The chemical problem at this site was how to cover a largely hydrophobic surface, rich in phenylalanine, leucine and isoleucine, while accommodating the serines, amides and arginines scattered through it. The target was a MarR-family DNA-binding transcriptional regulator from Caulobacter, and the binder was a 63-residue helical miniprotein. Every structure here, and every gain, loss or lack of change, was computed rather than measured.

Target sequence: MTPPDQPSPPDAEADVDQGRPLTADDYQALGEFRRAIRQFLAFSEEGARAYGLTSQQHQALLTIKAHPGPDPISIGDLAQSLLIKNHSAVELVARLIERDLVSRRDDDADRRRVVLELRPRGADILETISRRNLGQLRRGADILAEIIEAAHRAAPPSP

Starting binder: MTYKEIIIMLFVVLKENFGMTPKQIAELLDPDGQEFARKYENGELTEEEWKEYRDAQKEVKSL

Modelled complex:
């Protein structure tokens, strides 16, 4: 019979995950985790759509709101945060301005830098969506617990 | 994909799509996630941790 394993190598806890070969059960758990995240994203998208925003527009408002001060967020910063090209961010911002959700101005320190702020209507819509989404998330707490459990099954054993 | 990467992906989704604060998210996570959220809120993430955050953003966007 196979003898029991010996103590772990001394350096295993300090290294990157070495991982055993992945089994079919491991692939299933990874798939379940990714599906659960996708369900969360769809949930958020539905909340934004209920108030007339695409997911990207909603994320833009959140990014502008959450941008750490004191300097206001630029269009370039927004593009980087959303992982889109600058010209796509320019078009996105133009649509938000048309709806009176966001305003833009040239930065006094760098005239090529265009900075963004939420308009009161944008801030109000964002708060309404956020309250609705957080309320629904609380009612779905079992789903969140299942996502965390799926994450445990998908992760390699701890070192 | 490591457990830490999974937890950071969840942090990204809750913060960037649900508008939860780091403190609110920390209440839902295990101690490793709570430490990440605390470091994020206090501006204490390392360069490597910021790279992990940006990698998680890319992965979430690909879903």
């Amino acid at each position: 019979m196979t003898p029991p394993d010996q103590p772990s190598p001394p350096d295993a806890e300090a290294d990157v995950d070495q991982g055993r070969p992945l089994t079919a059960d491991d692939y299933q758990a990874l798939g379940e985790f990714r599906r659960a995240i996708r369900q969360f994203l769809a949930f958020s998208e539905e909340g934004a759509r209920a108030y007339g925003l695409t997911s990207q527009q909603h994320q833009a408002l959140l990014t502008i709101k959450a941008h750490p001060g004191p300097d206001p967020i630029s269009i370039g910063d927004l593009a980087q945060s959303l992982l889109i090209k600058n010209h796509s961010a320019v078009e996105l911002v133009a649509r938000l301005i048309e709806r009176d959700l966001v305003s833009r101005r040239d930065d006094d320190a760098d005239r090529r830098r265009v900075v963004l702020e939420l308009r009161p209507r944008g801030a109000d819509i964002l708060e309404t969506i956020s309250r609705r989404n957080l309320g629904q998330l609380r009612r779905g707490a079992d789903i969140l617990a299942e996502i965390i459990e799926a994450a445990h099954r998908a992760a390699p054993p701890s070192p | 994909m490591t457990y830490k990467e999974i937890i950071i992906m969840l942090f990204v989704v809750l913060k960037e799509n649900f508008g939860m604060t780091p403190k609110q998210i920390a209440e839902l996570l295990d101690p490793d996630g709570q430490e990440f959220a605390r470091k994020y809120e206090n501006g204490e993430l390392t360069e490597e941790e910021w790279k992990e955050y940006r990698d998680a953003q890319k992965e979430v966007k690909s879903l």

In the starting model, the binder's first helix lay along target residues including Phe33, Ile37, Phe40 and Leu41. Its fourth helix and tail reached the target's Arg34 and Ser81 to Leu83. Each mutant was built from the current lead, the best design up to that point, and compared with it.

## Mutant 1: E16W and L28Y

When E16W and L28Y were introduced into the starting design, predicted binding held steady. In helix 1, Glu16 had only grazed the target's Gln59 and Leu62, whereas Trp16 rested on target Thr63, Ser81 and Leu82. In helix 2, Tyr28 kept the leucine's contact with target Leu144 and added Ile148, but binder Met20 lost target Leu137. The larger rings brought no net benefit, and neither was kept.

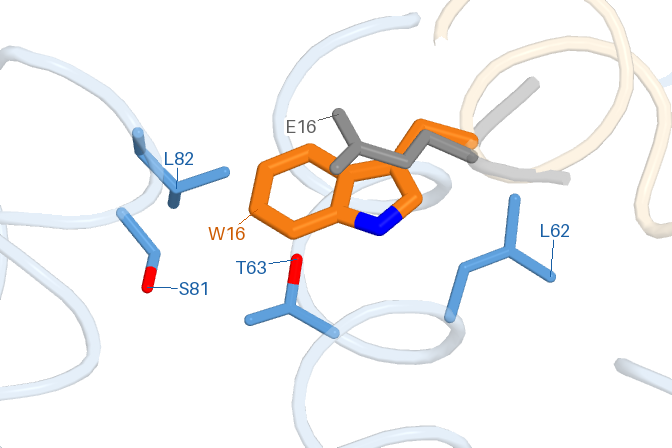
E16W beside target Leu62, Thr63, Ser81 and Leu82, with the old side chain in gray, the new one in orange and target residues in blue. Here and below, any dashes link polar atoms that lie close in one sampled model; a bond that most other predictions lack is treated as absent in the text.

## Mutant 2: L28V and Q57D

The L28V/Q57D mutant's modelled grip on the target was looser than before. Val28 still met target Leu144. In helix 4, however, Gln57 had hydrogen-bonded to the backbone of target Ser81, while Asp57 merely brushed target Leu83. Aspartate is shorter and cannot donate a hydrogen bond, a plausible cause, though the valine may have contributed. Both were discarded.

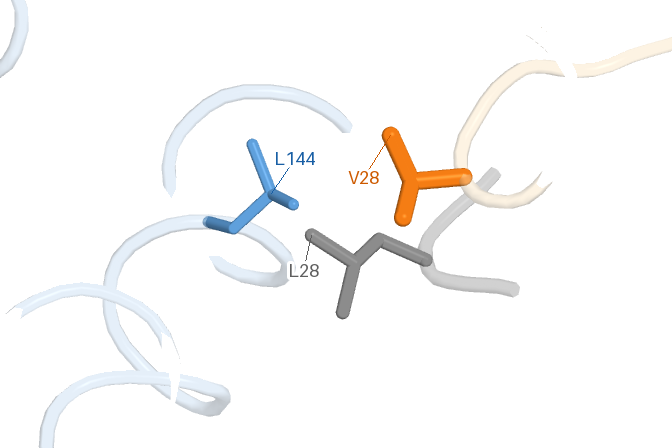
L28V with target Leu144.

## Mutant 3: F18W and E59N

For F18W with E59N, computed binding was lower. Phe18, in helix 1, had nestled among the target's Phe40, Phe43, Ser44, Asn133 and Leu137, and the bulkier tryptophan lost Asn133 and Leu137. In helix 4, neutral Asn59 gave up the glutamate's salt bridge to target Arg34 and found no lasting partner. Either loss could explain the decline, and the lead stayed unchanged.

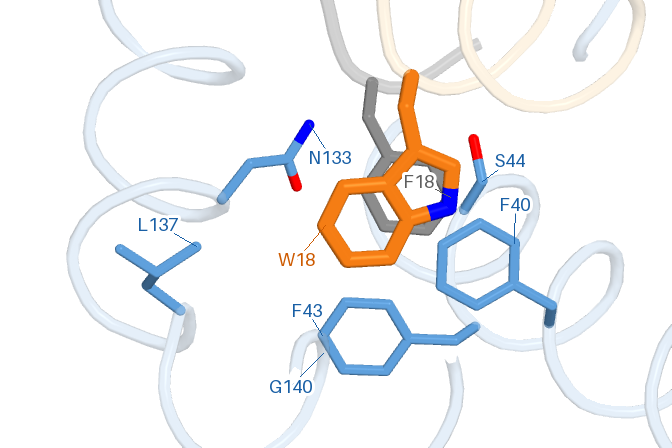
F18W among target Phe40, Phe43, Ser44, Asn133, Leu137 and Gly140.

## Mutant 4: L14F

With L14F in the binder, predicted affinity rose. Leu14, in helix 1, had packed against target Phe40, and phenylalanine reached both Phe40 and Leu144. The broader ring probably filled the hydrophobic space between these target helices more completely. Binder Asn17 also gained a hydrogen bond to target Gln59, while binder Met20 slipped off target Leu137. This mutant became the current lead.

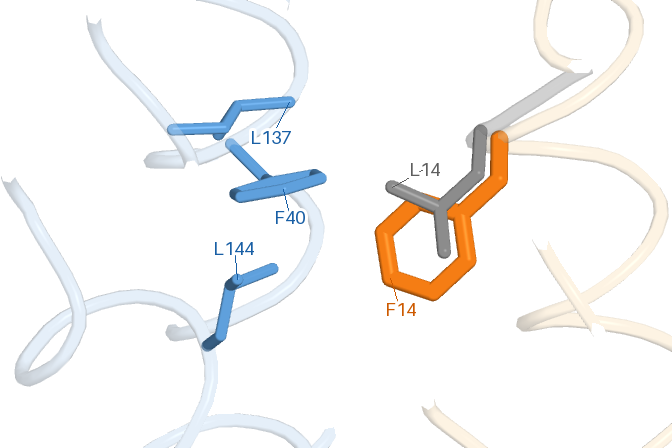
L14F with target Phe40, Leu137 and Leu144.

## Mutant 5: F14L and Q57K

The F14L/Q57K mutant showed reduced binding in the prediction. The restored Leu14 held neither target Phe40 nor Leu144, and binder Asn17 lost its bond to target Gln59. Lys57 hydrogen-bonded to target Ser81, which the glutamine had only skimmed in this lead. That bond apparently could not offset the missing ring, although the lysine's own effect was not isolated. The lead retained Phe14 and Gln57.

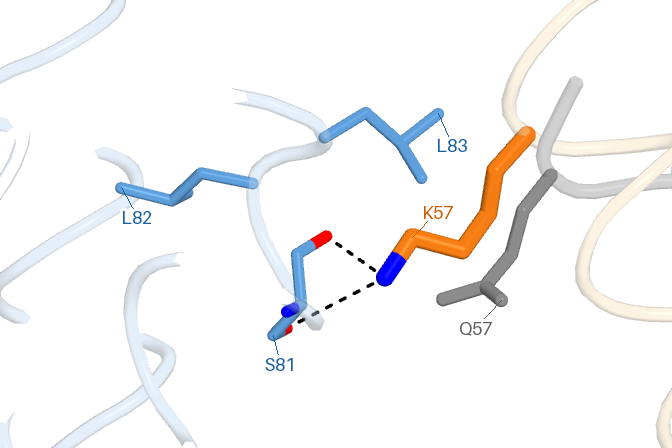
Q57K near target Ser81, Leu82 and Leu83.

## Mutant 6: F18W and G19N

When F18W and G19N entered the current lead, predicted binding declined sharply. Trp18 again lost target Leu137, this time along with Ser44, and binder Val13 lost target Leu41. In the following loop, Gly19 had hardly reached target Leu62, while Asn19 packed against it and hydrogen-bonded to target Ser130. The tryptophan may have fitted poorly, or the loop may have needed glycine's flexibility. Neither mutation was retained.

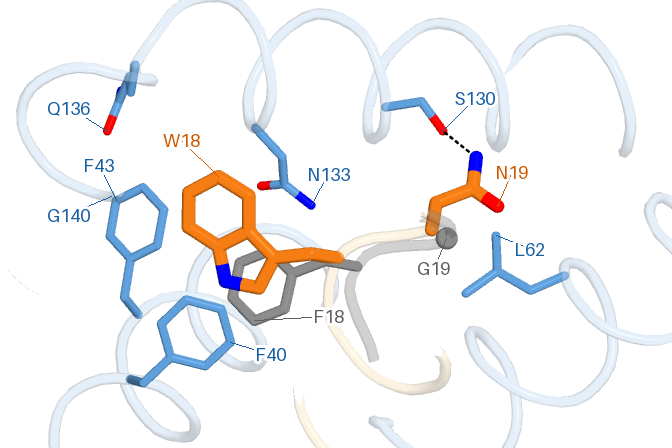
F18W and G19N with target Phe40, Phe43, Leu62, Ser130, Asn133, Gln136 and Gly140.

## Mutant 7: M20A and D32E

The M20A/D32E mutant was predicted to hold the target more tightly than before. Loop residue Met20 had lightly touched target Leu134, and alanine lightly touched Leu134 and Leu137. In helix 3, Asp32 had no steady partner, and Glu32 only grazed target Ser158.

These faint contacts did not explain the gain. Helix 1 may have settled differently, since binder Leu10 gained target Ile37 and Ile148, although other contacts faded, including binder Asn17's bond to target Gln59. Both mutations were carried forward, with the credit unresolved.

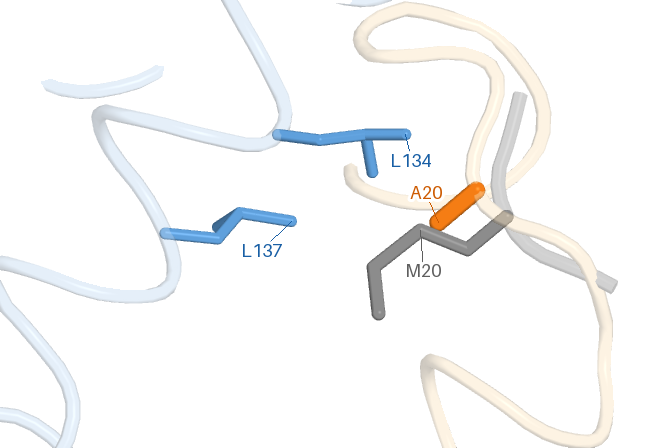
M20A beside target Leu134 and Leu137.

## Mutant 8: L63W

For L63W, predicted binding was far lower. The binder's terminal leucine had lain against target Ile37, but with tryptophan there was no reliable model of the complex from which to read new contacts. The large indole may have been hard to accommodate, though this remained conjecture. Leu63 stayed.

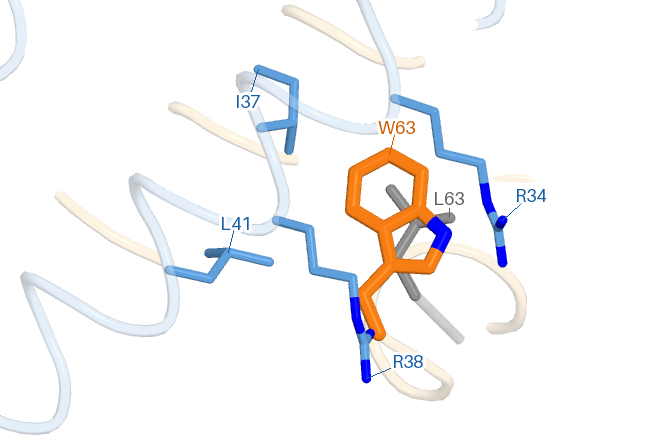
L63W with target Arg34, Ile37, Arg38 and Leu41.

## Mutant 9: I6L

Putting I6L into the binder left computed affinity about where it was. Both isomers packed from helix 1 onto the target's Phe33 and Ala151, while neighboring binder residues traded some contacts for others. This spot seemed to accept either branching pattern at the same size, and the lead kept Ile6.

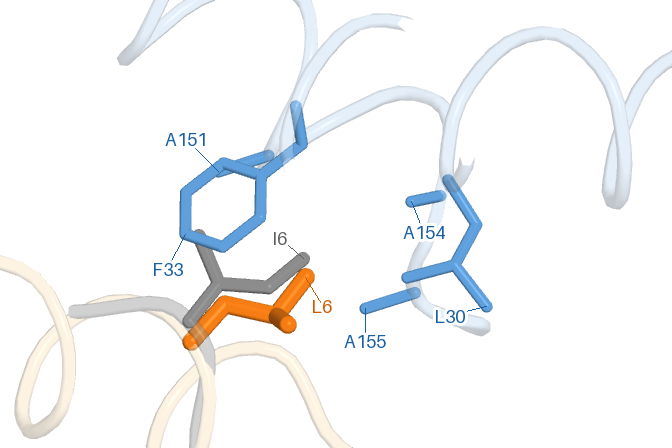
I6L among target Leu30, Phe33, Ala151, Ala154 and Ala155.

## Mutant 10: E16Q

The E16Q mutant showed essentially unchanged binding in the model. Where glutamate had skimmed target Gln59 and Leu62, glutamine packed against Gln59 and hydrogen-bonded to it. A new hydrogen bond need not help, perhaps because water satisfies an exposed amide just as well. The mutation was not adopted.

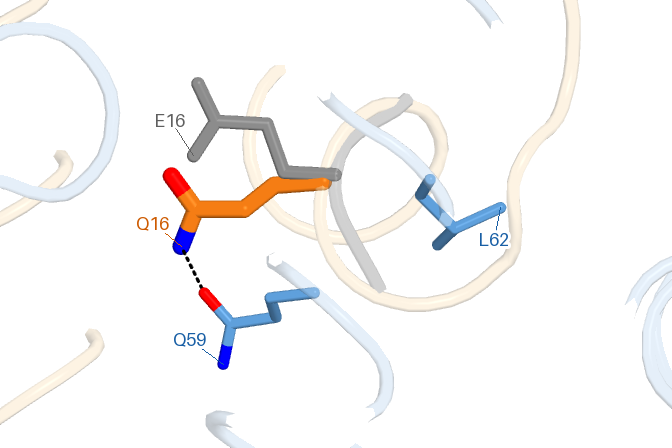
E16Q beside target Gln59 and Leu62.

## Mutant 11: L10S

When L10S was introduced into the current lead, predicted binding declined. From the middle of helix 1, Leu10 had packed against the target's Phe33, Ile37 and Ile148. Serine made only glancing contact with target Phe33 and Leu144, and binder Ile6, Phe18 and Leu28 also lost contacts. A small polar side chain probably left this oily pocket underfilled, and Leu10 was kept.

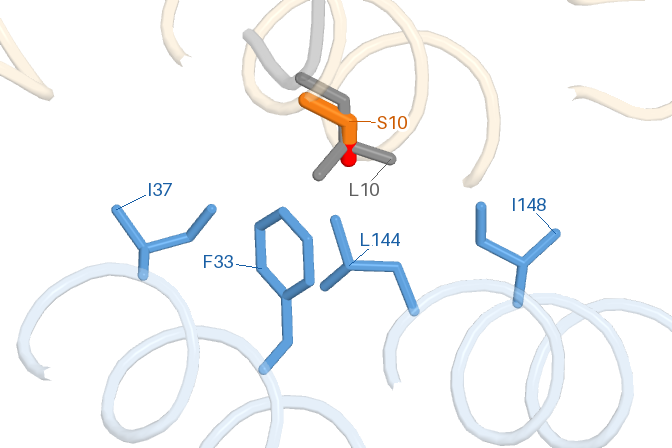
L10S among target Phe33, Ile37, Leu144 and Ile148.

## Mutant 12: F18Y and L28I

The F18Y/L28I mutant's predicted grip was tighter than before. Tyr18 preserved the phenylalanine's packing on target Phe40, Ser44, Asn133 and Leu137, gave up Phe43, and hydrogen-bonded to the backbone of Phe40. Ile28 kept target Leu144 and exchanged Leu137 for Ala141, and binder Asn17 regained its bond to target Gln59. Tyrosine plausibly suited a pocket offering both hydrophobic walls and a polar partner, but its share could not be separated from the isoleucine's. The pair formed the new lead.

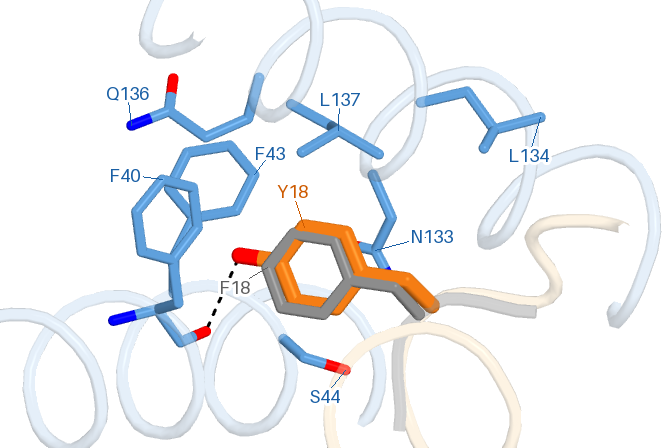
F18Y among target Phe40, Phe43, Ser44, Asn133, Leu134, Gln136 and Leu137.

## Mutant 13: Y3F and I6V

For Y3F with I6V, modelled binding was lower. Near the start of helix 1, Tyr3 had rested on target His152, whereas Phe3 moved to Ala151. Val6 kept target Phe33 but lost the isoleucine's contact with Ala151. Removing a hydroxyl and shortening a side chain may have loosened this end of the helix. Both mutations were dropped.

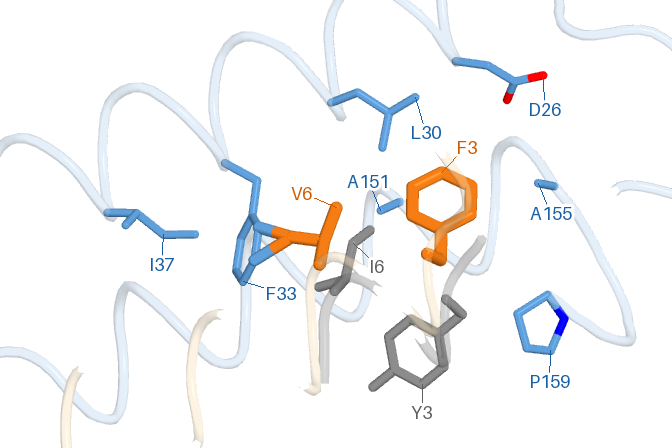
Y3F and I6V, with the old binder laid onto the new pose, near target Asp26, Leu30, Phe33, Ile37, Ala151, Ala155 and Pro159.

## Mutant 14: L10A and E16Q

With L10A and E16Q in the binder, predicted affinity fell. Ala10 lost the leucine's packing on target Phe33 and Ile148, only brushing Ile37 and Leu144. Gln16 again hydrogen-bonded to target Gln59, while binder Asn17 ceased to. Because E16Q alone had been neutral in an earlier lead, alanine was the likelier cause, suggesting that position 10 needed bulk as well as nonpolar character. The lead was unchanged.

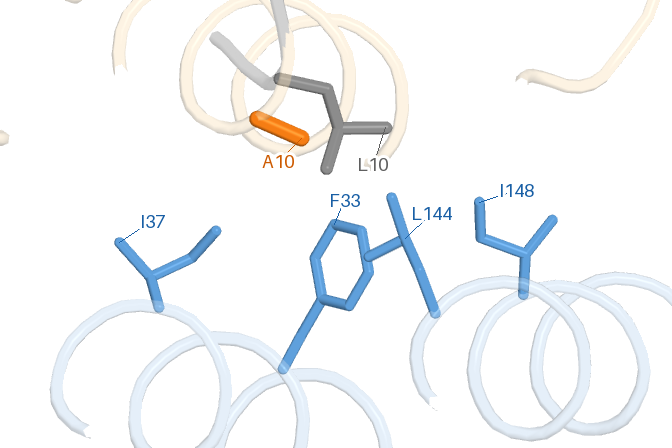
L10A among target Phe33, Ile37, Leu144 and Ile148.

## Mutant 15: Q57L

The Q57L mutant showed reduced computed binding. Leucine preserved the glutamine's packing on target Leu83 but could not replace its hydrogen bond to the backbone of target Ser81. Contacts gained elsewhere did not compensate. This single mutation suggested that the amide mattered even beside a hydrophobic neighbor, and Gln57 remained.

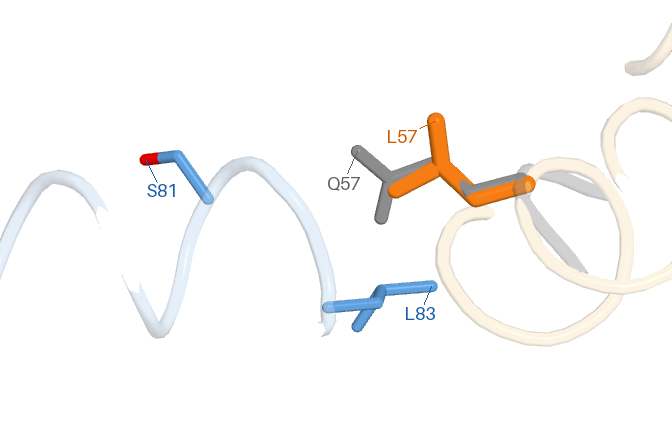
Q57L with target Ser81 and Leu83.

## Mutant 16: F14L and Y18F

When F14L and Y18F were introduced together, predicted binding dropped steeply. Phe14 had spanned target Phe40, Leu137 and Leu144, but leucine held only Leu137. Phe18 packed much as tyrosine had and regained target Phe43, yet lacked the hydroxyl to bond with the backbone of Phe40. Weakening both attachments to that target residue probably accounted for the large loss, and both reversions were rejected.

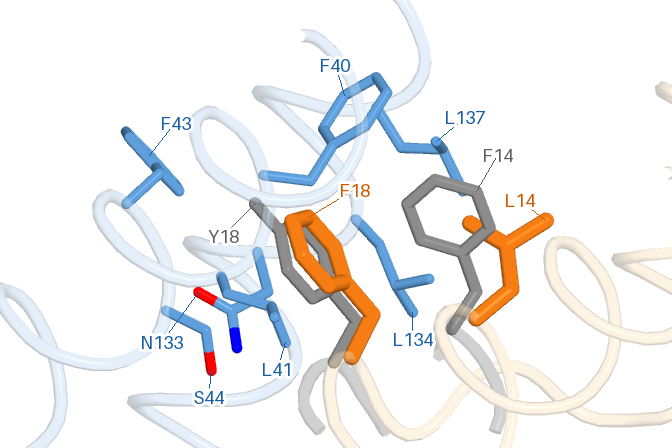
Y18F and F14L with target Phe40, Leu41, Phe43, Ser44, Asn133, Leu134 and Leu137.

## Mutant 17: E16L and A20L

The E16L/A20L mutant's modelled grip was much looser than before. Leu16, like glutamate, only skirted the target, near Gln59, Leu62 and Thr63. Leu20 pressed on target Leu137, which alanine had just grazed. Meanwhile, binder Phe14 lost Leu137, binder Leu10 lost target Ile148, and binder Asn17 lost its backbone hydrogen bond to target Asn133. Added bulk in the loop may have displaced helix 1, although Leu16 could have shared the blame. Neither was kept.

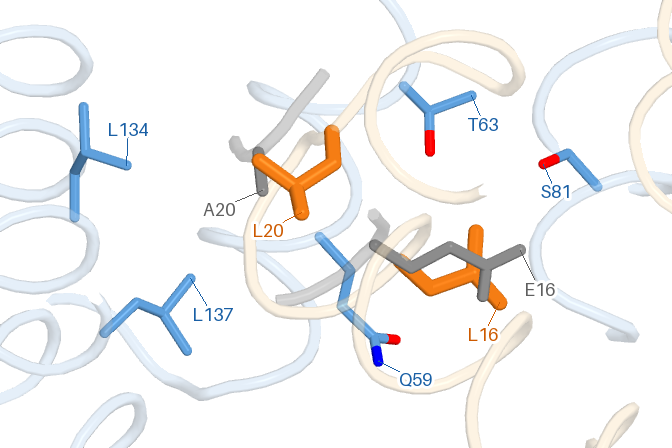
E16L and A20L with target Gln59, Thr63, Ser81, Leu134 and Leu137.

## What the predictions favored

The best design was mutant 12, carrying L14F, F18Y, M20A, L28I and D32E. It was predicted to bind far better than the starting design, with a confidently modelled interface.

Final binder: MTYKEIIIMLFVVFKENYGATPKQIAEILDPEGQEFARKYENGELTEEEWKEYRDAQKEVKSL

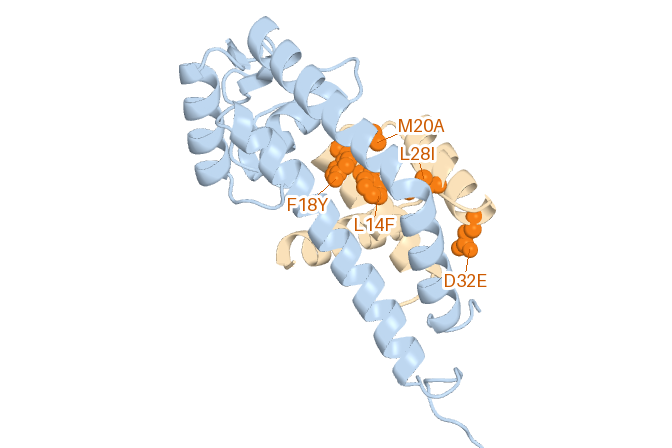
The final complex, with the target in pale blue, the binder in pale orange and side chains that differ from the start as orange spheres.

The predictions favored a well-filled hydrophobic face on binder helix 1: isoleucine or leucine at position 6 against target Phe33 and Ala151, leucine at 10 against Phe33 and Ile148, and phenylalanine at 14 across Phe40, Leu137 and Leu144. Binder Tyr18, bonded to the target's Phe40 backbone, was favored together with Ile28, and a small Ala20 together with Glu32.

Polar contacts completed the modelled interface. Binder Gln57 bonded to the target's Ser81 backbone, binder Glu59 paired with target Arg34, and binder Asn17, never itself mutated, bonded to target Ser44, Gln59 and Asn133.

The predictions argued against shrinking binder positions 10 or 14, removing the amide at 57, or placing tryptophan at 63. On evidence from paired mutations only, they also disfavored tryptophan at 18 and leucine at 20, while extra contacts at 16 brought no apparent gain. Overall, they favored side chains sized to their hydrophobic pockets, with polar groups placed where the target offered a partner.